# Editing a nanobody against the diguanylate cyclase DgcN

A glutamine at the end of a helix, its amide able to both donate and accept hydrogen bonds, stood out among hydrophobic neighbours on the target, the diguanylate cyclase DgcN from Anaerotignum propionicum. The binder was a 113-residue nanobody.

Target sequence: MNRNGFQVDLEREYADVSGLGVLYFDLNNLKETNDKYGHAAGDALLRRIADVLRLICAQLKHAKCYRVGGDEFVLLLTQSTREALKYCAEMFGDCMDNHNQNETLPCSVAVGQAYSEGPCNPEMLVSQADHAMYRCKQMMKDL

Starting nanobody: QVQLQESGGGLVQAGGSLRLSCAASGNTPILLAMGWYRQAPGKEREFVAAIRITGKANYADSVKGRFTISRDNAKNTVYLQMNSLKPEDTAVYYCASFGGSYWGQGTQVTVSS

Structure prediction before any mutation:
């Protein structure tokens, strides 16, 4: 799903839902990868993230994933708990770690999460996840 | 759609062993995590054990040291080896997928004194 479809869904399908969880993802070092290994390599990393997100969403009844920018993705989970969202983030990390063990190209992803048990403004919750993702990204650069 | 099928339940005497299996249907993608839950009559369903695609496992305190969860990723199947069974282990055992979205129909385990 592109950004326009994401915004439409937020306005129509996610307004005032309960148990809304958001994961926000950003592929680190895409420009560096493209510069060093070419755009086909960068595209392969983006496809890997998309494939992992599709695998996760295929196993959850109430999840949808979106590509919202060139290197940014969002997963929305409804009718969920804070624990289920946390577990979803851990499964993403496990899949990425498993793939990275057998690959020569680095694939590093910053992840932020936010959850609301009660009805909320979904755009605000996405913004919270985005801010958490950005802080994660800055911490990863300092290492 | 994920379809899960448990097997291996039955009647066993206290101190005995059983091995449960949970197979995902042949068209199901590799499951990221699978777990076992159990429910005794009149009680709430409780967590027993779970295993991730990486092989990392975690257990409820009541079964640690007695139960072992494992998985065969090629068969998309998870196992629960239950040793030193006690009457309080009597329950219907359910297999569940990652996130708790899909559940098997359950298999009865009965441990007699």
């Amino acid at each position: 799903m592109n950004r326009n479809g994401f915004q439409v869904d937020l306005e129509r399908e996610y307004a005032d839902v309960s148990g809304l969880g958001v994961l926000y993802f950003d592929l680190n070092n895409l420009k560096e990868t493209n510069d060093k290994y070419g755009h086909a390599a960068g595209d392969a990393l983006l496809r890997r993230i998309a494939d992992v997100l599709r695998l996760i969403c295929a196993q959850l009844k109430h999840a949808k994933c979106y590509r919202v920018g060139g290197d940014e993705f969002v997963l929305l989970l409804t009718q969920s708990t804070r624990e289920a969202l946390k577990y979803c983030a851990e499964m993403f990390g496990d899949c990425m770690d498993n793939h990275n063990q057998n690959e020569t190209l680095p694939c590093s992803v910053a992840v932020g999460q936010a959850y609301s048990e009660g009805p909320c403004n979904p755009e605000m919750l996405v913004s919270q996840a985005d801010h958490a993702m950005y802080r994660c990204k800055q911490m990863m650069k300092d290492l | 759609q994920v379809q899960l099928q448990e097997s291996g339940g039955g009647l066993v005497q206290a101190g005995g062993s059983l091995r449960l299996s949970c197979a995902a249907s042949g068209n199901t993608p590799i499951l990221l995590a699978m777990g076992w839950y159990r429910q005794a009559p009149g009680k709430e369903r409780e967590f027993v054990a779970a295993i991730r695609i990486t092989g990392k496992a975690n257990y409820a305190d009541s079964v640690k040291g007695r139960f072992t969860i494992s998985r065969d990723n090629a068969k998309n199947t998870v196992y629960l080896q239950m040793n030193s069974l006690k009457p309080e282990d009597t329950a219907v055992y359910y297999c569940a997928s990652f996130g708790g979205s899909y559940w098997g129909q359950g298999t009865q385990v009965t441990v007699s004194s």

That glutamine was target Q59. Numbering runs sequentially along each chain and follows no antibody scheme. All structures and outcomes here were computed, and none was measured in an assay. Each variant was built from and compared with the parent, the best design up to that point.

## P to G at position 29

Binder P29 lay in CDR1, with unknown contacts because the starting design could not be placed reliably on the target. Once glycine was introduced, the nanobody became a tighter binder in the prediction, and this variant became the parent.

G29 only grazed target L55 and Q59. Removing the rigid proline ring probably helped by letting the loop change shape.

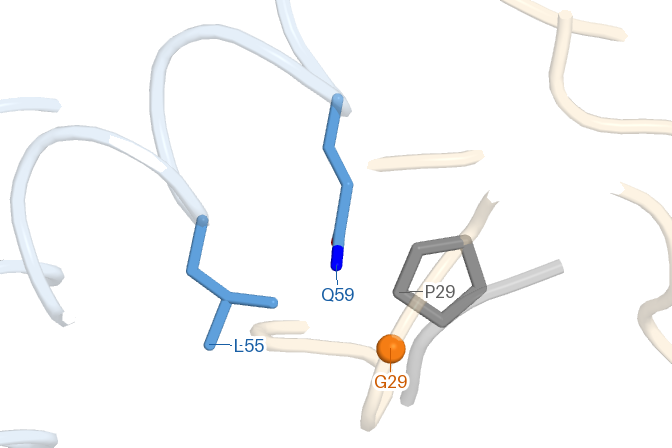
P to G at position 29 near target L55 and Q59, with the old side chain gray, the new one orange and target residues blue. Dashes in these pictures mark polar contacts in a single prediction; the description keeps to bonds found in a majority of the models.

## L to F at position 32 and I to V at position 53

Binder L32 in CDR1 rested against target L55, I56 and C95, and its backbone hydrogen-bonded to Q59. Binder I53 in CDR2 lay against target D94 and C95. Taken together, these edits were predicted to bind the target far less tightly than the parent, and were dropped.

No reliable placement emerged. The phenyl ring may have been too bulky or valine too short, but the effects were not separated.

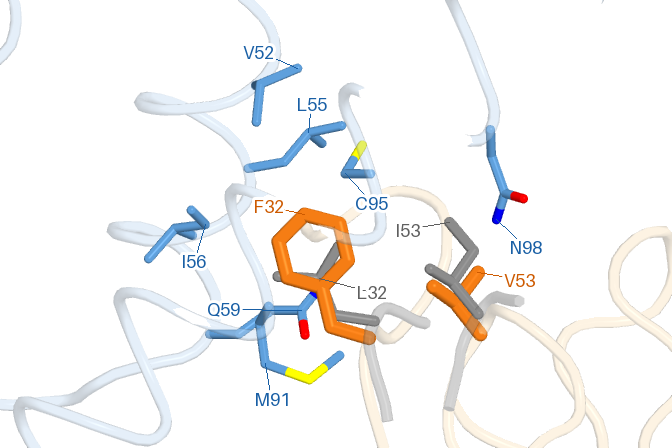
L to F at position 32 and I to V at position 53, with target L55, I56, Q59, M91, C95 and N98.

## G to R at position 99

Binder G99 in CDR3 made only light contact with target L60. The arginine form gripped the target less tightly in the model, so the parent stayed.

The variant's position on the target was uncertain, so contacts could not explain the loss.

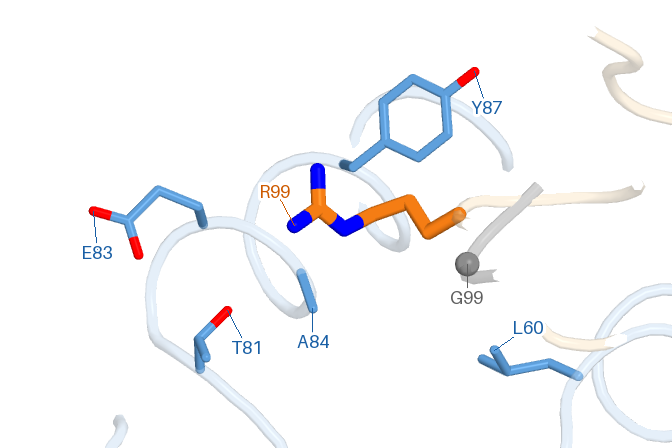
G to R at position 99, with target L60, T81, E83, A84 and Y87.

## I to R at position 30 and T to N at position 54

Binder I30 in CDR1 hydrogen-bonded through its backbone to target Q59, while binder T54 in CDR2 leaned on target D94. Should both edits be adopted, the prediction ran, the target would be held far more weakly. Neither was kept.

The complex had no dependable arrangement. Exchanging a hydrophobic side chain for a charged one may have disturbed CDR1, though the asparagine could also have been responsible.

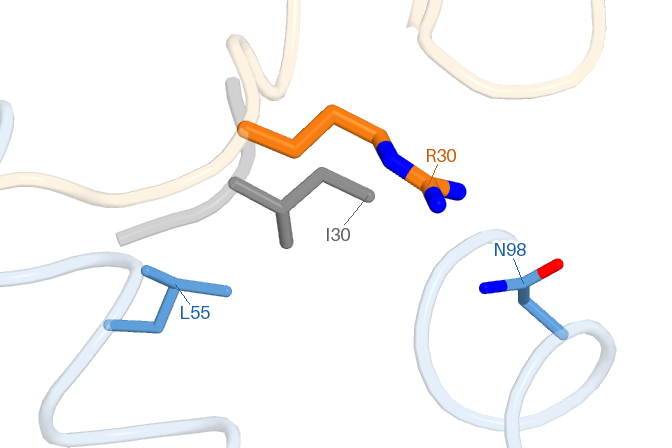
I to R at position 30, with target L55 and N98.

## L to N at position 31 and I to V at position 53

Binder L31 in CDR1 brushed target Q59, and binder I53 met target D94 and C95. Once these edits were introduced, predicted binding became far weaker, and the parent was retained.

The variant could not be positioned with confidence. Valine at 53 had now appeared in two unfavorable pairs, which made it a suspect without isolating its effect.

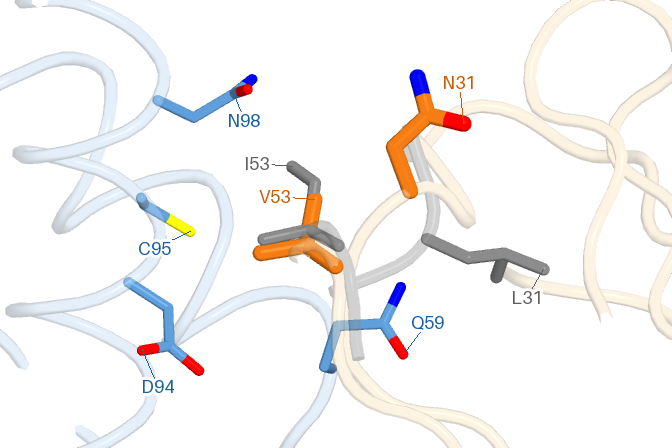
L to N at position 31 and I to V at position 53, with target Q59, D94, C95 and N98.

## N to E at position 58 and G to R at position 99

Binder N58 in CDR2 had no consistent target contact, and binder G99 just reached target L60. With both edits, the variant was predicted to bind far more tightly than the parent, and replaced it.

Binder R99 and A33 now lay against target Y87. Binder V2 gained a backbone-to-backbone hydrogen bond with target A58, and binder S97 bonded to the backbone of target Q59, although the backbone of binder S101 lost its bond to target K61.

Arginine alone had been unfavorable in the same parent, so adding glutamate made the difference. E58 had no steady target contact to explain this, and whether it would have helped without R99 was untested.

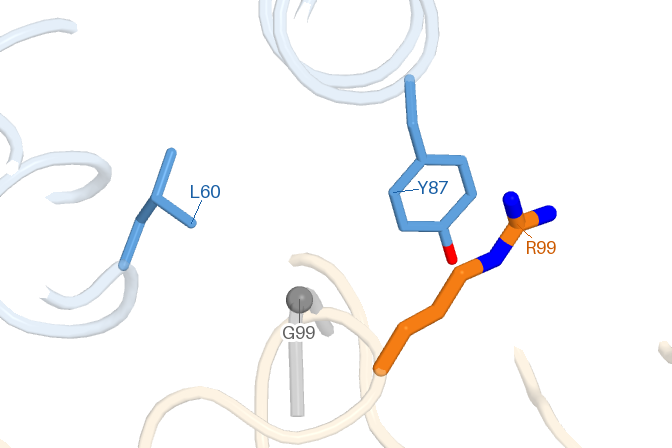
G to R at position 99, with target L60 and Y87.

## L to S at position 31 and F to I at position 98

Binder L31 skimmed target Q59, whereas binder F98 in CDR3 nestled among target I56, Q59, L60, Y87 and M91. The doubly edited form had a far looser predicted grip and was set aside.

No trustworthy complex resulted. Losing the broad aromatic ring from a largely hydrophobic patch seemed the likelier cause, but the serine may have contributed.

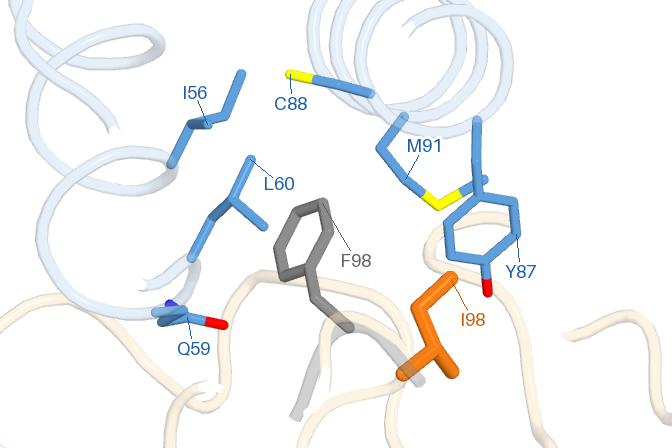
F to I at position 98, laid onto the parent's pose, with target I56, Q59, L60, Y87, C88 and M91.

## T to N at position 28

Binder T28 in CDR1 had only a glancing contact with target L55. Were asparagine adopted, the target was expected to be held far more weakly, so threonine stayed.

The variant found no clear seat on the target, which so slight a contact hardly explained. The β-branched threonine may have supported the shape of the loop.

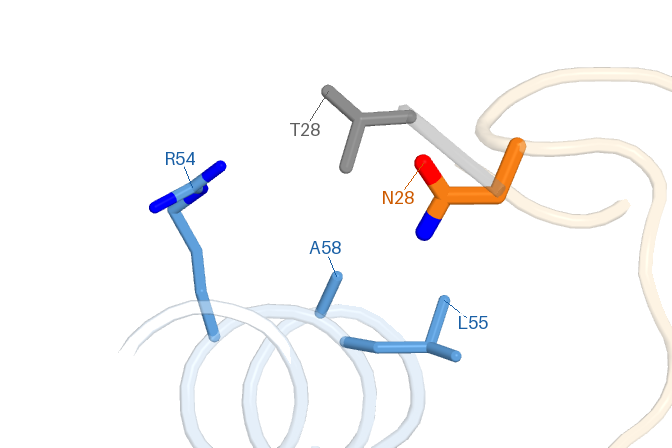
T to N at position 28, with target R54, L55 and A58.

## Y to E at position 102

Binder Y102 in CDR3 lay along target Q59 and K61. Once glutamate was introduced, the nanobody became a far weaker binder in the model, and the edit was discarded.

Its placement was unresolved. Glutamate can pair with lysine, but this surface apparently suited a flat ring better than a negative charge.

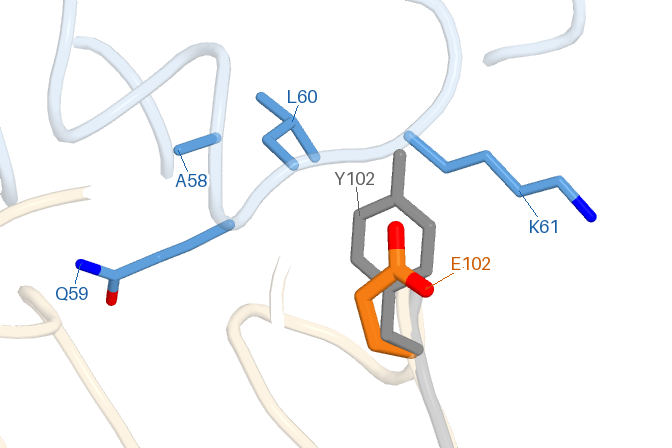
Y to E at position 102, laid onto the parent's pose, with target A58, Q59, L60 and K61.

## L to Q at position 32 and Y to A at position 102

The side chain of binder L32 sat against target L55, I56 and C95, and that of binder Y102 against target Q59 and K61. Taken as a pair, the edits gave far weaker predicted binding than the parent, which remained in place.

New contacts could not be assigned reliably. Glutamine brought polarity to a hydrophobic patch and alanine removed a ring, and either might have sufficed.

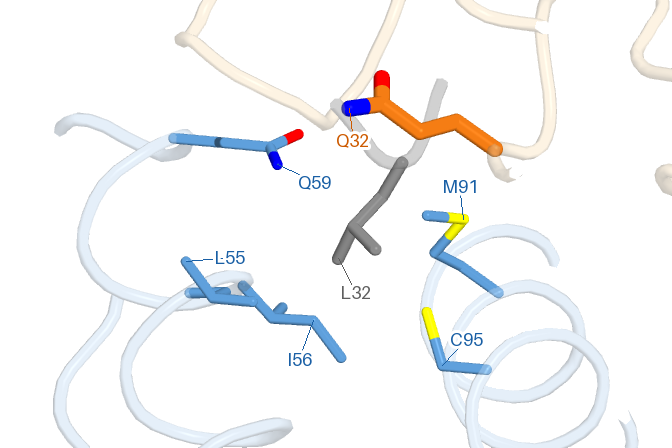
L to Q at position 32, with target L55, I56, Q59, M91 and C95.

## L to I at position 32

Binder L32, touching target L55, I56 and C95 and bonded through its backbone to Q59, was exchanged for its isomer. The isoleucine form was predicted to grip the target more tightly and became the parent.

I32 kept those contacts and also pressed against target Q59 and M91. Moving the branch nearer the backbone probably improved the fit while preserving size and hydrophobicity.

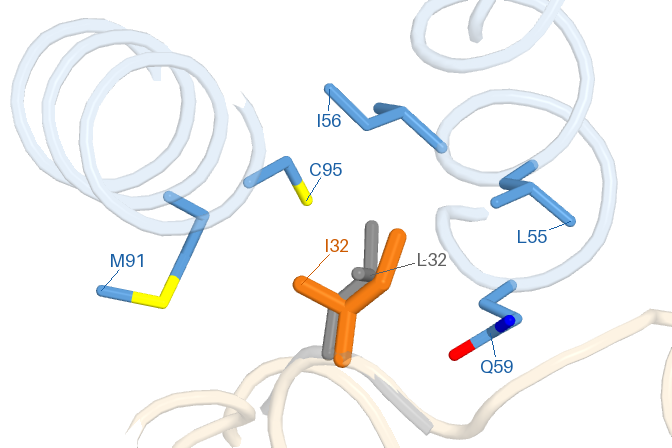
L to I at position 32, with target L55, I56, Q59, M91 and C95.

## T to S at position 54

Binder T54 rested on target D94. Should serine be adopted, the model indicated, the target would be held about equally tightly. The parent kept threonine.

S54 touched target D94 only faintly, suggesting that the threonine methyl group contributed little.

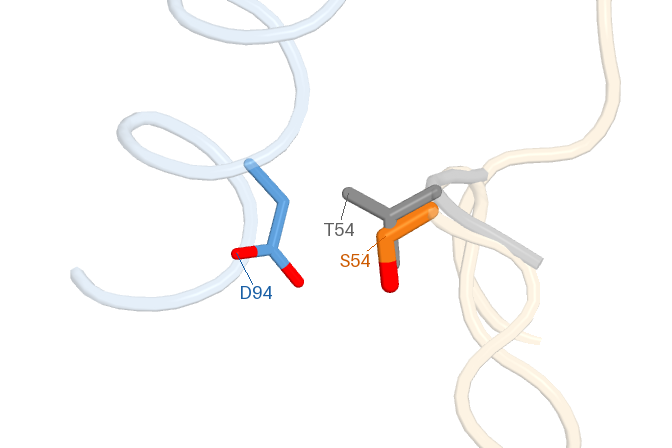
T to S at position 54, with target D94.

## L to W at position 31

Binder L31 lay just within reach of target Q59. Once tryptophan was introduced, computed binding became far weaker, and leucine was retained.

W31 made fuller contact with target Q59. However, binder V2 lost its backbone bond with target A58 and its contact with Q59, and binder T28 no longer rested on A58. The large ring probably displaced neighbouring parts of the interface.

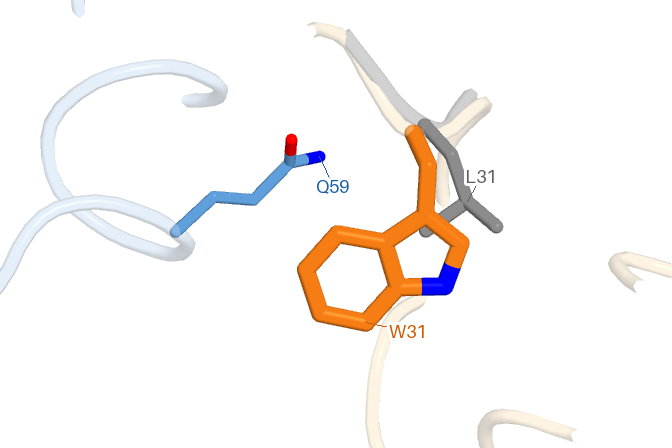
L to W at position 31, with target Q59.

## I to L at position 32 and R to L at position 99

Binder I32 contacted target L55, I56, Q59, M91 and C95, and binder R99 lay against target Y87. The double-leucine variant was expected to bind far less tightly than the parent and was not carried forward.

L32 lacked the contact with target C95, while L99 reached target L60, A84 and Y87. Binder I30 gained contact with target L55, and binder S101 regained its backbone bond to target K61. Against that, binder V2 lost its bond to target A58, and binder T28 and A33 lost their packing against target A58 and Y87, respectively.

Undoing the earlier edit at 32 likely explained part of the loss, and L99 may have added to it by shifting the binder.

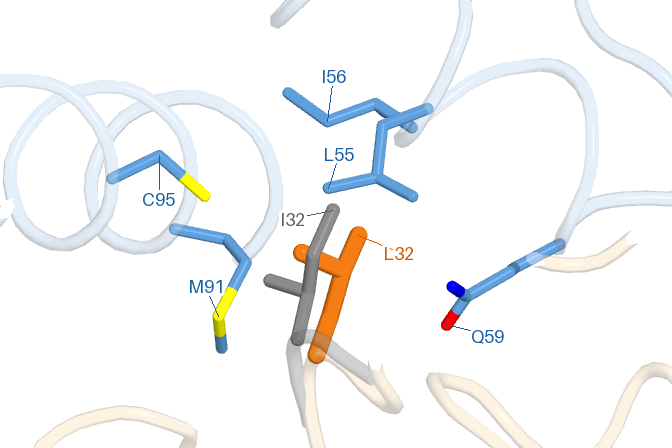
I to L at position 32, with target L55, I56, Q59, M91 and C95.

## I to L at position 53

In this parent, binder I53 touched target D94, C95 and N98. The leucine form gripped about as tightly in the prediction, so the parent was unchanged.

L53 met the same residues, suggesting that branching mattered less here than at position 32.

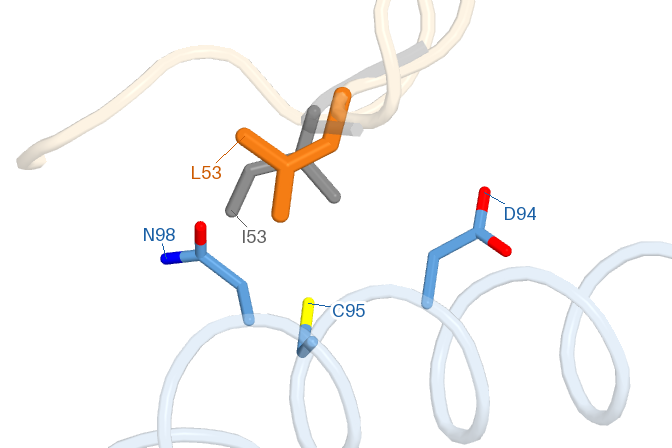
I to L at position 53, with target D94, C95 and N98.

## S to N at position 101

Binder S101 in CDR3 sat against target L60 and K61 and hydrogen-bonded to the K61 backbone. Were asparagine adopted, the target was predicted to be held far more weakly, and the edit was rejected.

N101 kept the L60 contact and the bond, and added a bond from its own backbone to K61, but no longer packed against that lysine. Binder T28 and S97 also lost their packing against target A58 and Q59, respectively. The larger amide may have wedged the surfaces apart.

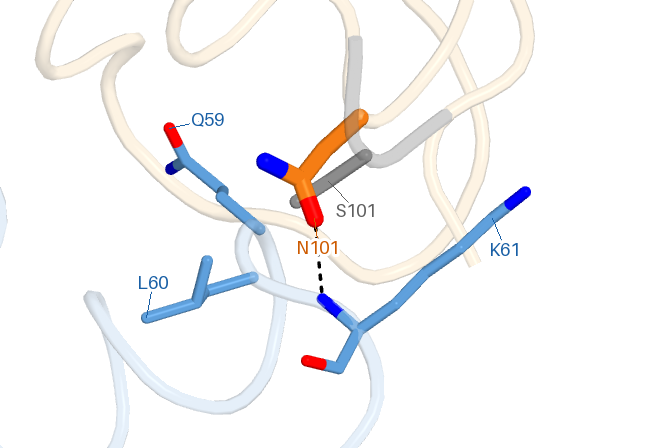
S to N at position 101, with target Q59, L60 and K61.

## The final design and what the target favored

The best design carried P to G at position 29, L to I at position 32, N to E at position 58 and G to R at position 99. Its interface was modelled with confidence, and it was predicted to bind far more tightly than the start.

Final nanobody: QVQLQESGGGLVQAGGSLRLSCAASGNTGILIAMGWYRQAPGKEREFVAAIRITGKAEYADSVKGRFTISRDNAKNTVYLQMNSLKPEDTAVYYCASFRGSYWGQGTQVTVSS

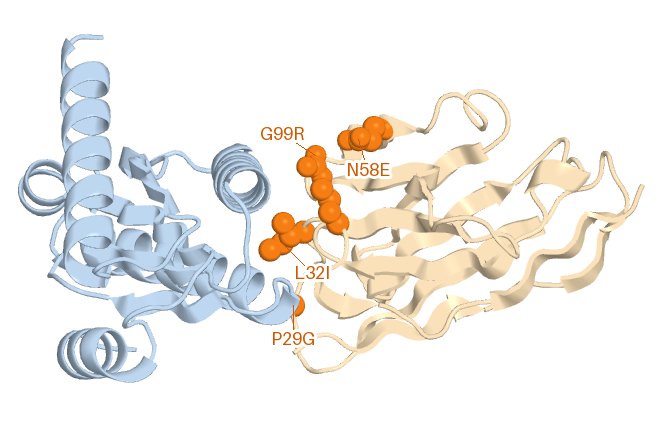
The whole final complex, with the target pale blue, the binder pale orange and side chains that differ from the start as orange spheres.

The predictions favored a binder that surrounded target Q59, hydrogen-bonding to it through the backbones of T28, I30 and I32. The adjoining hydrophobic patch was best served by isoleucine at binder position 32, beside the aromatic F98. The target's L60 and K61 loop suited a small serine at binder position 101 and a tyrosine at 102.

On the other helix, binder R52, which was never edited, formed salt bridges with target E90 and D94. Nearby, binder position 53 accepted isoleucine or leucine, and 54 accepted threonine or serine. The predictions also favored glycine at 29, threonine at 28, and arginine at 99 when accompanied by glutamate at 58.

They disfavored added bulk at binder positions 31 and 101 and a negative charge at 102. Aromatic or polar residues at 32, valine at 53 and loss of the ring at 98 also looked risky, though each was seen only in paired edits. An extra local contact brought no predicted benefit when the binder lost its fit around target A58 and Q59.